Editing a nanobody against a DUF4440 domain-containing protein

The target is a DUF4440 domain-containing protein from Actinomycetes.

Target sequence: MSTTEQQNTATDGPPAVQAIARITEAWANNDASAFASVFTEDATMILPGVYVKGREAIAEFMSKGYAGPYRGTRVTGTPVDVRVIGDDLTIVVTEGGVLMPGETEPDVSRRIKATWVVVRRGKSDWQLAAYHNAPAEQSA

Starting nanobody, numbered sequentially along the chain: EVQLVESGGGLVQAGGSLRLSCVASGINIRNSMMAWYRQPPGNERDWVATIAGDYINYADSVKGRFTVSRDNAKNTLYLQMNSLEPEDTATYYCWDPPYYIWGQGTLVTVSS

Predicted complex (target, then binder):
């Protein structure tokens, strides 16, 4: 009987999913600095028509969004696939979207799928190395 | 391809009104998140208003004076601007966040 590990810990890693929760919480607070802090220093964020590289650039991009059209909004992201790839890398696919004030679900026109590439940078330090989303549907 | 074409700008006296239009093609704007921005001369673009489904929000500087609406049959977004002030002078752009597309803009000049 191994005293180090009773089970293989390579299945569904809570630390990688917790990166998603940190993003959701930062957005709910409309906090661009907190949002960007989830990313690695050299991370990429890709949205339709948008490419942003680097934590500082991500913070600046999000700050403008929270001062404008995303002010007062929240975001959802529900994992629909989690792939653990060794000890230091997890790929998560989410479905979700932006919630306007008072909404509990994103309208179908705002629904997205996203891929999150989450890497371990230290013992317990999991960060988002790449984020990429696309519309899930264009119209009902 | 997605295109946004703004129109309706012009010269207006302070206290006057204008209605701007943004005609979209290549996308269906029904229930989509759409926004108006403006760029005063020599300055960065500022957010003006957002519409997403039934939700509408305005920048504090225009609230009560500007109204956003949408005509789904014409795939057109509108900005009704009332009680215009010289500080409203800017090039006005519509924007579609899912595609991050901007139009060419329409100039509004408010004279005192």

All structures and binding outcomes here are computed predictions, not measurements.

1. Changing binder tyrosine 99 to alanine, in CDR3, is predicted to be neutral. The tyrosine only grazes target Pro48 and Gln138, and alanine finds no lasting partner. Binder Tyr37 and Trp95 lose contact with target Pro69, and binder Tyr100 with target Phe61, at no evident cost. The starting design remains the template.

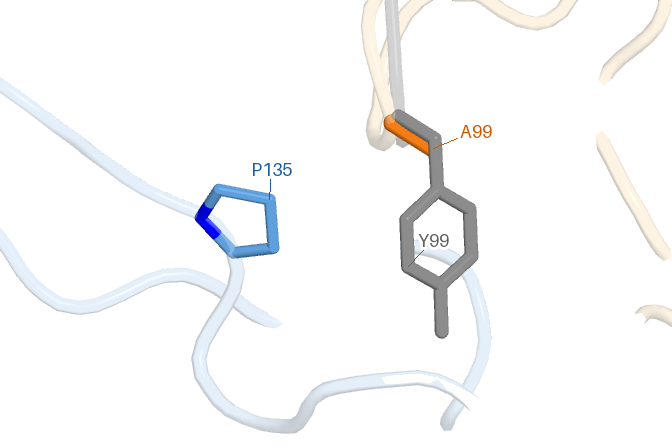
Tyrosine 99 to alanine near target Pro135, with the old side chain gray, the new one orange and target residues blue. Throughout, dashed lines are the polar contacts of just the one model drawn; a bond that most other predictions lack is treated as absent in the text.

2. The next candidate changes methionine 33 to leucine in CDR1, and tyrosine 55 to arginine and tyrosine 58 to histidine in CDR2. It scores far below the template and is dropped. Binder Met33 and Tyr55 normally cover target Pro69, Tyr70, Met100 and Pro101, while the binder's Tyr58 backbone hydrogen-bonds to target Arg71. The candidate cannot be placed reliably. Arginine may suit this largely nonpolar patch poorly, but its effect is not isolated.

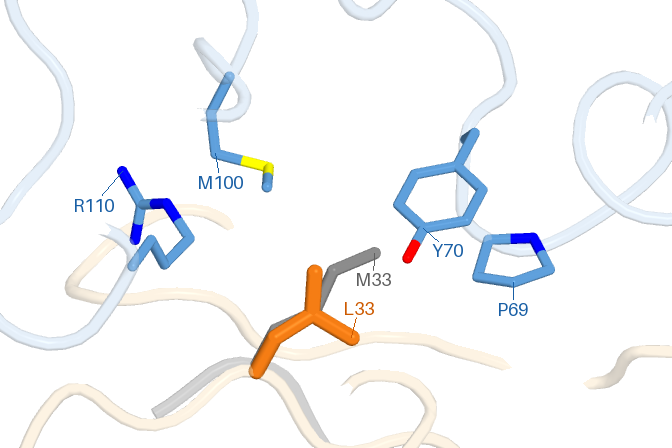
Methionine 33 to leucine, overlaid on the template's pose beside target Pro69, Tyr70, Met100 and Arg110.

3. With tyrosine 55 to tryptophan, tyrosine 58 to serine and tyrosine 100 to leucine, computed binding goes down, so the template stays. Binder Tyr55 originally lies against target Met100 and Pro101, and CDR3's Tyr100 against target Val50 and Phe61. No dependable complex emerges to show which replacement is responsible.

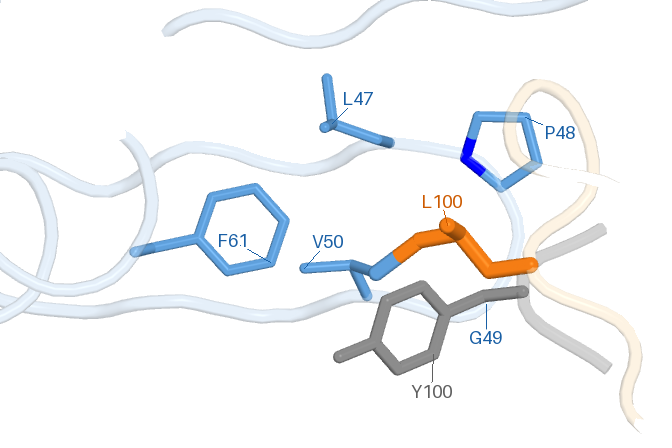
Tyrosine 100 to leucine, with target Leu47, Pro48, Gly49, Val50 and Phe61.

4. Alanine 52 to glutamate, in CDR2, is predicted to be strongly deleterious and is discarded. The alanine's methyl group rests on target Met100. The candidate's placement is uncertain, but a longer, charged side chain probably fits badly against that nonpolar neighbour.

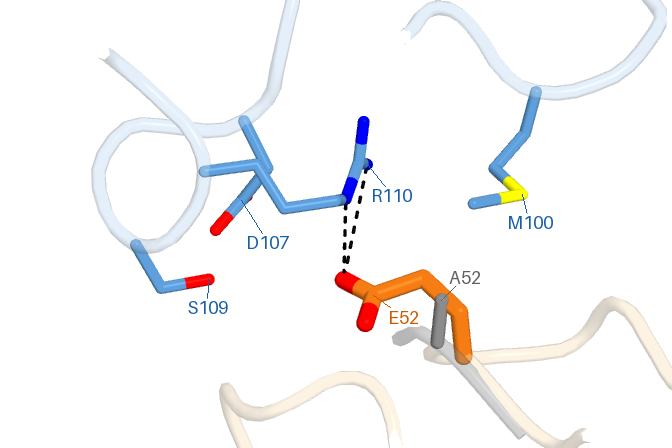
Alanine 52 to glutamate, with target Met100, Asp107, Ser109 and Arg110.

5. Tyrosine 99 to phenylalanine scores level with the template and is not adopted. The faint contacts with target Pro48 and Gln138 lapse, suggesting that the hydroxyl contributes little. Elsewhere, gains and losses appear to balance: binder Thr50, for example, reaches target Pro69 as binder Trp95 leaves it.

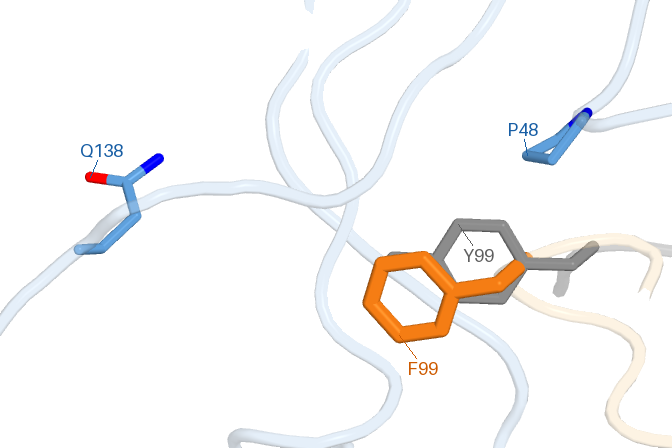
Tyrosine 99 to phenylalanine, with target Pro48 and Gln138.

6. Tyrosine 58 to leucine leaves computed binding about the same, and the template is retained. Both residues hydrogen-bond to target Arg71 through the binder's backbone, which probably explains why the ring is dispensable.

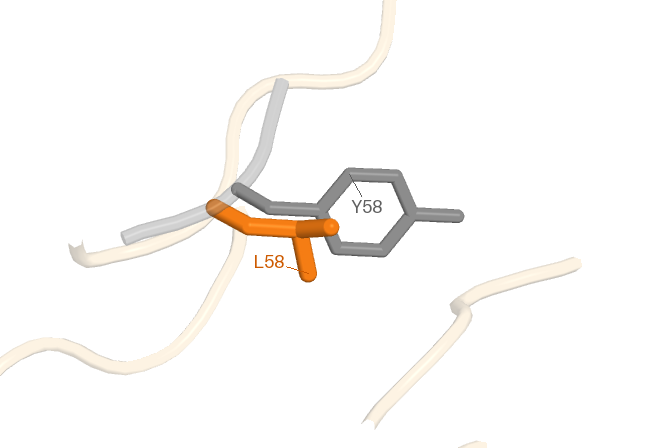
Tyrosine 58 to leucine, with no target residue near enough to draw.

7. Proline 98 to leucine, in CDR3, is predicted to be beneficial. Proline merely brushes target Pro48, whereas leucine settles against target Arg110 and Pro135. Its longer side chain plausibly reaches nonpolar surface on the arginine's stem and the proline's ring. Binder Asn31 also gains contact with target Asp107, and binder Tyr55 a hydrogen bond to the target's Arg71 backbone, although binder Tyr100 leaves target Phe61. This candidate becomes the template.

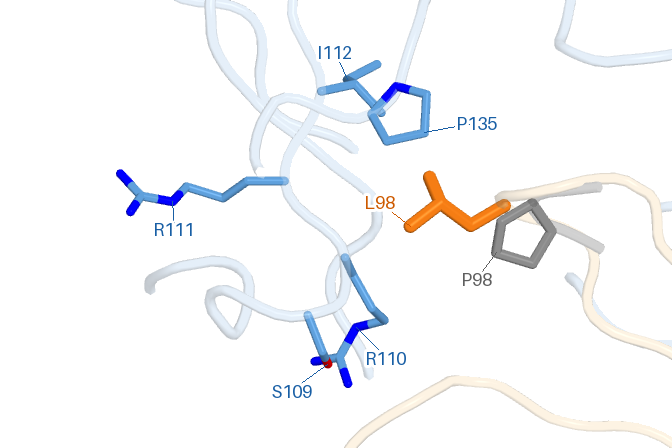
Proline 98 to leucine, with target Ser109, Arg110, Arg111, Ile112 and Pro135.

8. Glycine 53 to glutamate, leucine 98 to tyrosine and tyrosine 100 to isoleucine give a candidate far inferior by the score, and none is kept. In the template, CDR2's Gly53 skims target Arg110, binder Leu98 meets target Arg110 and Pro135, and binder Tyr100 covers target Pro48, Gly49 and Val50. Larger residues might crowd that arginine, but there is no trustworthy new pose to confirm this.

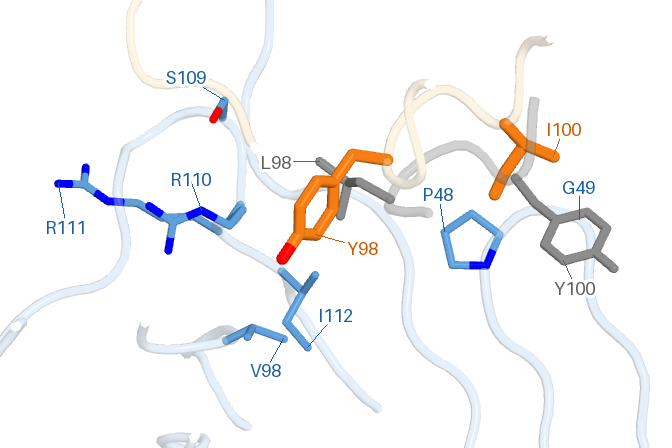
Leucine 98 to tyrosine and tyrosine 100 to isoleucine, with target residues including Pro48, Gly49, Arg110 and Ile112.

9. Combining serine 32 to tyrosine, tyrosine 99 to alanine and tyrosine 100 to isoleucine sends computed binding sharply down, so the template stands. CDR1's Ser32 lightly touches target Ser109, and binder Tyr99 now leans on target Pro135, so removing that ring may cost more than in the first candidate. The new complex is too uncertain to apportion the loss.

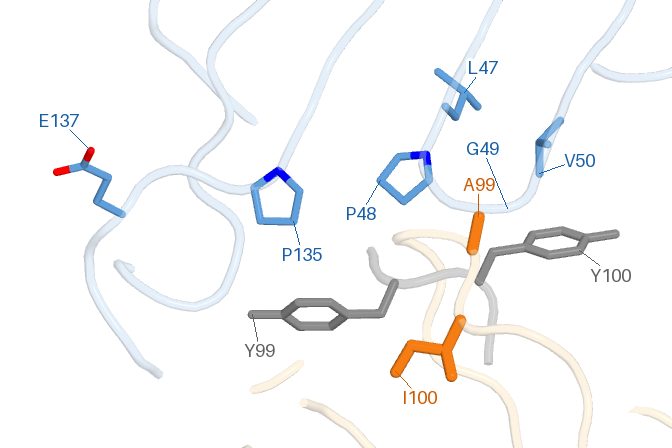
Tyrosine 99 to alanine and tyrosine 100 to isoleucine, with target residues including Pro48, Val50, Pro135 and Glu137.

10. A candidate carrying serine 32 to threonine, asparagine 57 to tyrosine and tyrosine 100 to threonine scores far below the template and is set aside. Binder Ser32 and CDR2's Asn57 have only glancing contacts, with target Ser109 and Arg71 respectively, while binder Tyr100 rests on the target's Pro48 loop. Without a reliable new pose, these contacts do not explain the drop.

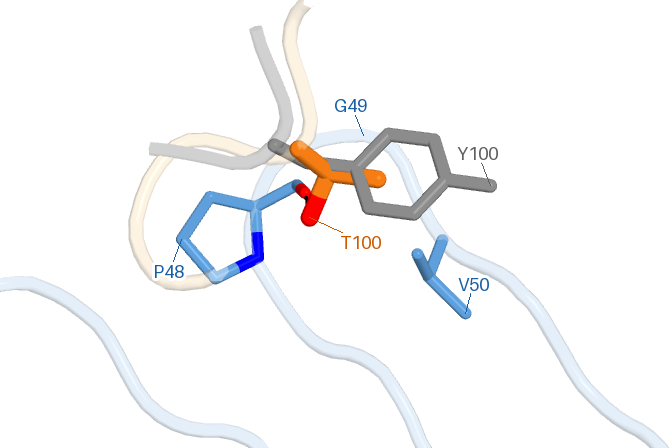
Tyrosine 100 to threonine, with target Pro48, Gly49 and Val50.

11. Alanine 52 to glutamine is predicted to be strongly deleterious, and alanine stays. Where alanine sits against target Met100, glutamine yields no well-defined complex. Because this uncharged residue fares as poorly as glutamate did, size or polarity is a likelier problem than charge alone.

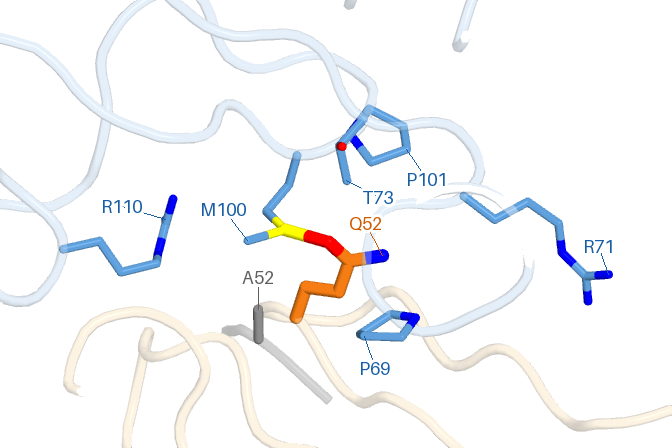
Alanine 52 to glutamine, with target residues including Pro69, Arg71, Met100 and Pro101.

12. Tyrosine 100 to glycine scores far above the template and is carried forward. The ring's contact with target Pro48, Gly49 and Val50 shrinks to a light touch on the first two, while binder framework residue Glu44 gains a salt bridge to target Lys64. Removing bulk or freeing the CDR3 backbone may let the nanobody seat differently. Leucine, isoleucine and threonine here all came with other edits, so their individual effects are unknown.

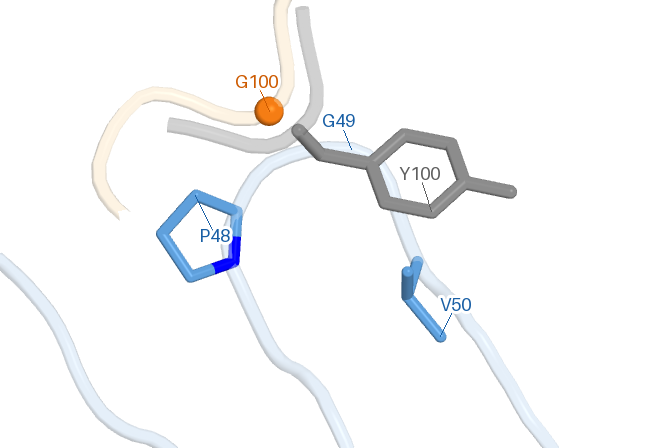
Tyrosine 100 to glycine, with target Pro48, Gly49 and Val50.

13. Asparagine 31 to lysine, in CDR1, is predicted to be neutral, and the template is unchanged. Either residue contacts target Asp107 and uses its backbone to hydrogen-bond to target Ser109 and Arg110. The main chain seems to matter most, since a positive charge beside the aspartate brings no evident gain.

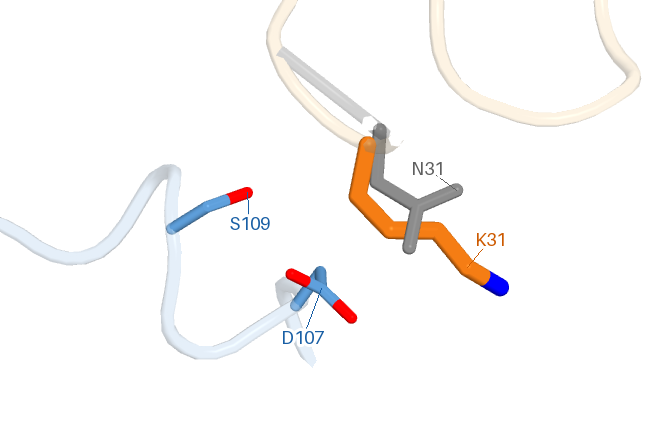
Asparagine 31 to lysine, with target Asp107 and Ser109.

14. With serine 32 to alanine, methionine 33 to leucine and proline 97 to alanine, computed binding goes up, giving a new template. Binder Ala32 forms a backbone hydrogen bond to target Ser109, which serine only grazed. Binder Leu33 keeps methionine's contacts with target Tyr70 and Met100 but gives up Pro69 and Arg110. In CDR3, Ala97 still brushes target Tyr70 but no longer Pro48. The added bond may help, though no single edit can be credited.

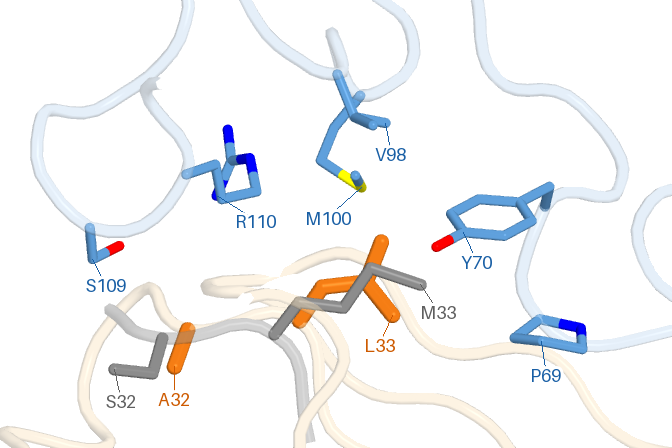
Methionine 33 to leucine and serine 32 to alanine, with target residues including Tyr70, Met100 and Ser109.

15. Threonine 50 to isoleucine, tyrosine 55 to phenylalanine and alanine 59 to methionine, all in CDR2, produce a candidate far inferior by the score, which is rejected. Binder Ile50 still meets target Pro69, while binder Met59 loses alanine's slight contact with target Arg71. Binder Phe55 still covers target Met100 and Pro101 but lacks the hydroxyl to bond with the Arg71 backbone. The bond from binder Ala32 to target Ser109 also disappears. These lost hydrogen bonds may contribute, although the edits are not tested separately.

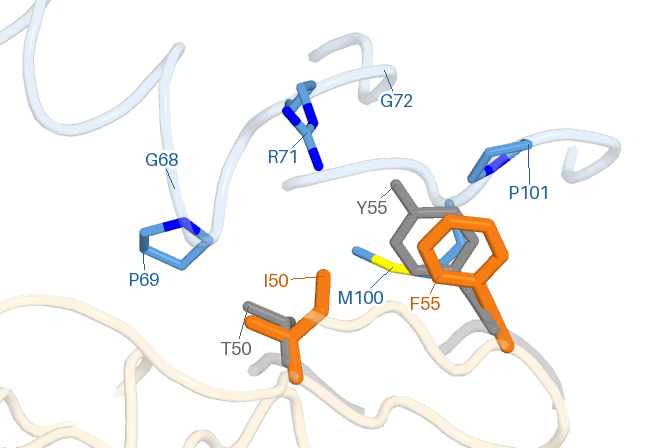
Tyrosine 55 to phenylalanine and threonine 50 to isoleucine, with target residues including Pro69, Arg71, Met100 and Pro101.

The best design is candidate 14, which scores far above the start and has a confidently predicted interface. It carries serine 32 to alanine, methionine 33 to leucine, proline 97 to alanine, proline 98 to leucine and tyrosine 100 to glycine.

Final sequence: EVQLVESGGGLVQAGGSLRLSCVASGINIRNALMAWYRQPPGNERDWVATIAGDYINYADSVKGRFTVSRDNAKNTLYLQMNSLEPEDTATYYCWDALYGIWGQGTLVTVSS

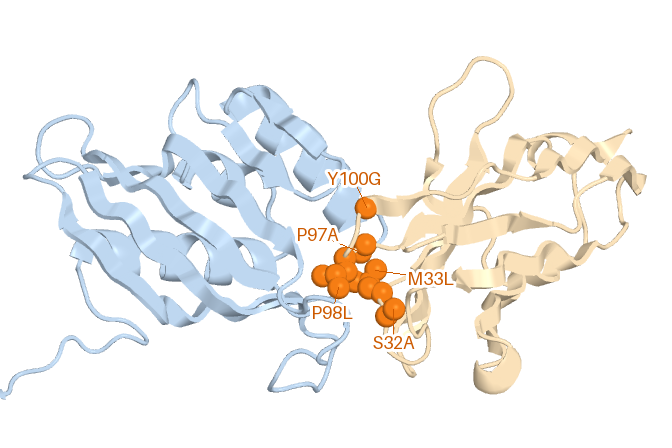
The final complex, with the target pale blue, the binder pale orange and side chains that differ from the start as orange spheres.

The predictions favor a binder that covers the target's nonpolar loop surfaces. Binder Tyr37, Trp47, Thr50 and Trp95 surround target Pro69, while a hydrophobic Leu33, a small Ala52 and an aromatic Tyr55 gather around target Met100. CDR3 does best with leucine at 98, against target Arg110 and Pro135, and glycine at 100.

Polar contacts complete the modelled interface. The binder backbone at 31 and 32 bonds to the target's Ser109 loop, binder Tyr55, Asn57 and Tyr58 bond to target Arg71, and binder Glu44 pairs with target Lys64. Binder positions 31 and 58 tolerate lysine and leucine respectively, and 99 tolerates alanine or phenylalanine in the starting design. The predictions argue most clearly against longer polar side chains at 52 and against restoring proline at 98 or tyrosine at 100, and more tentatively against removing the hydroxyl at 55.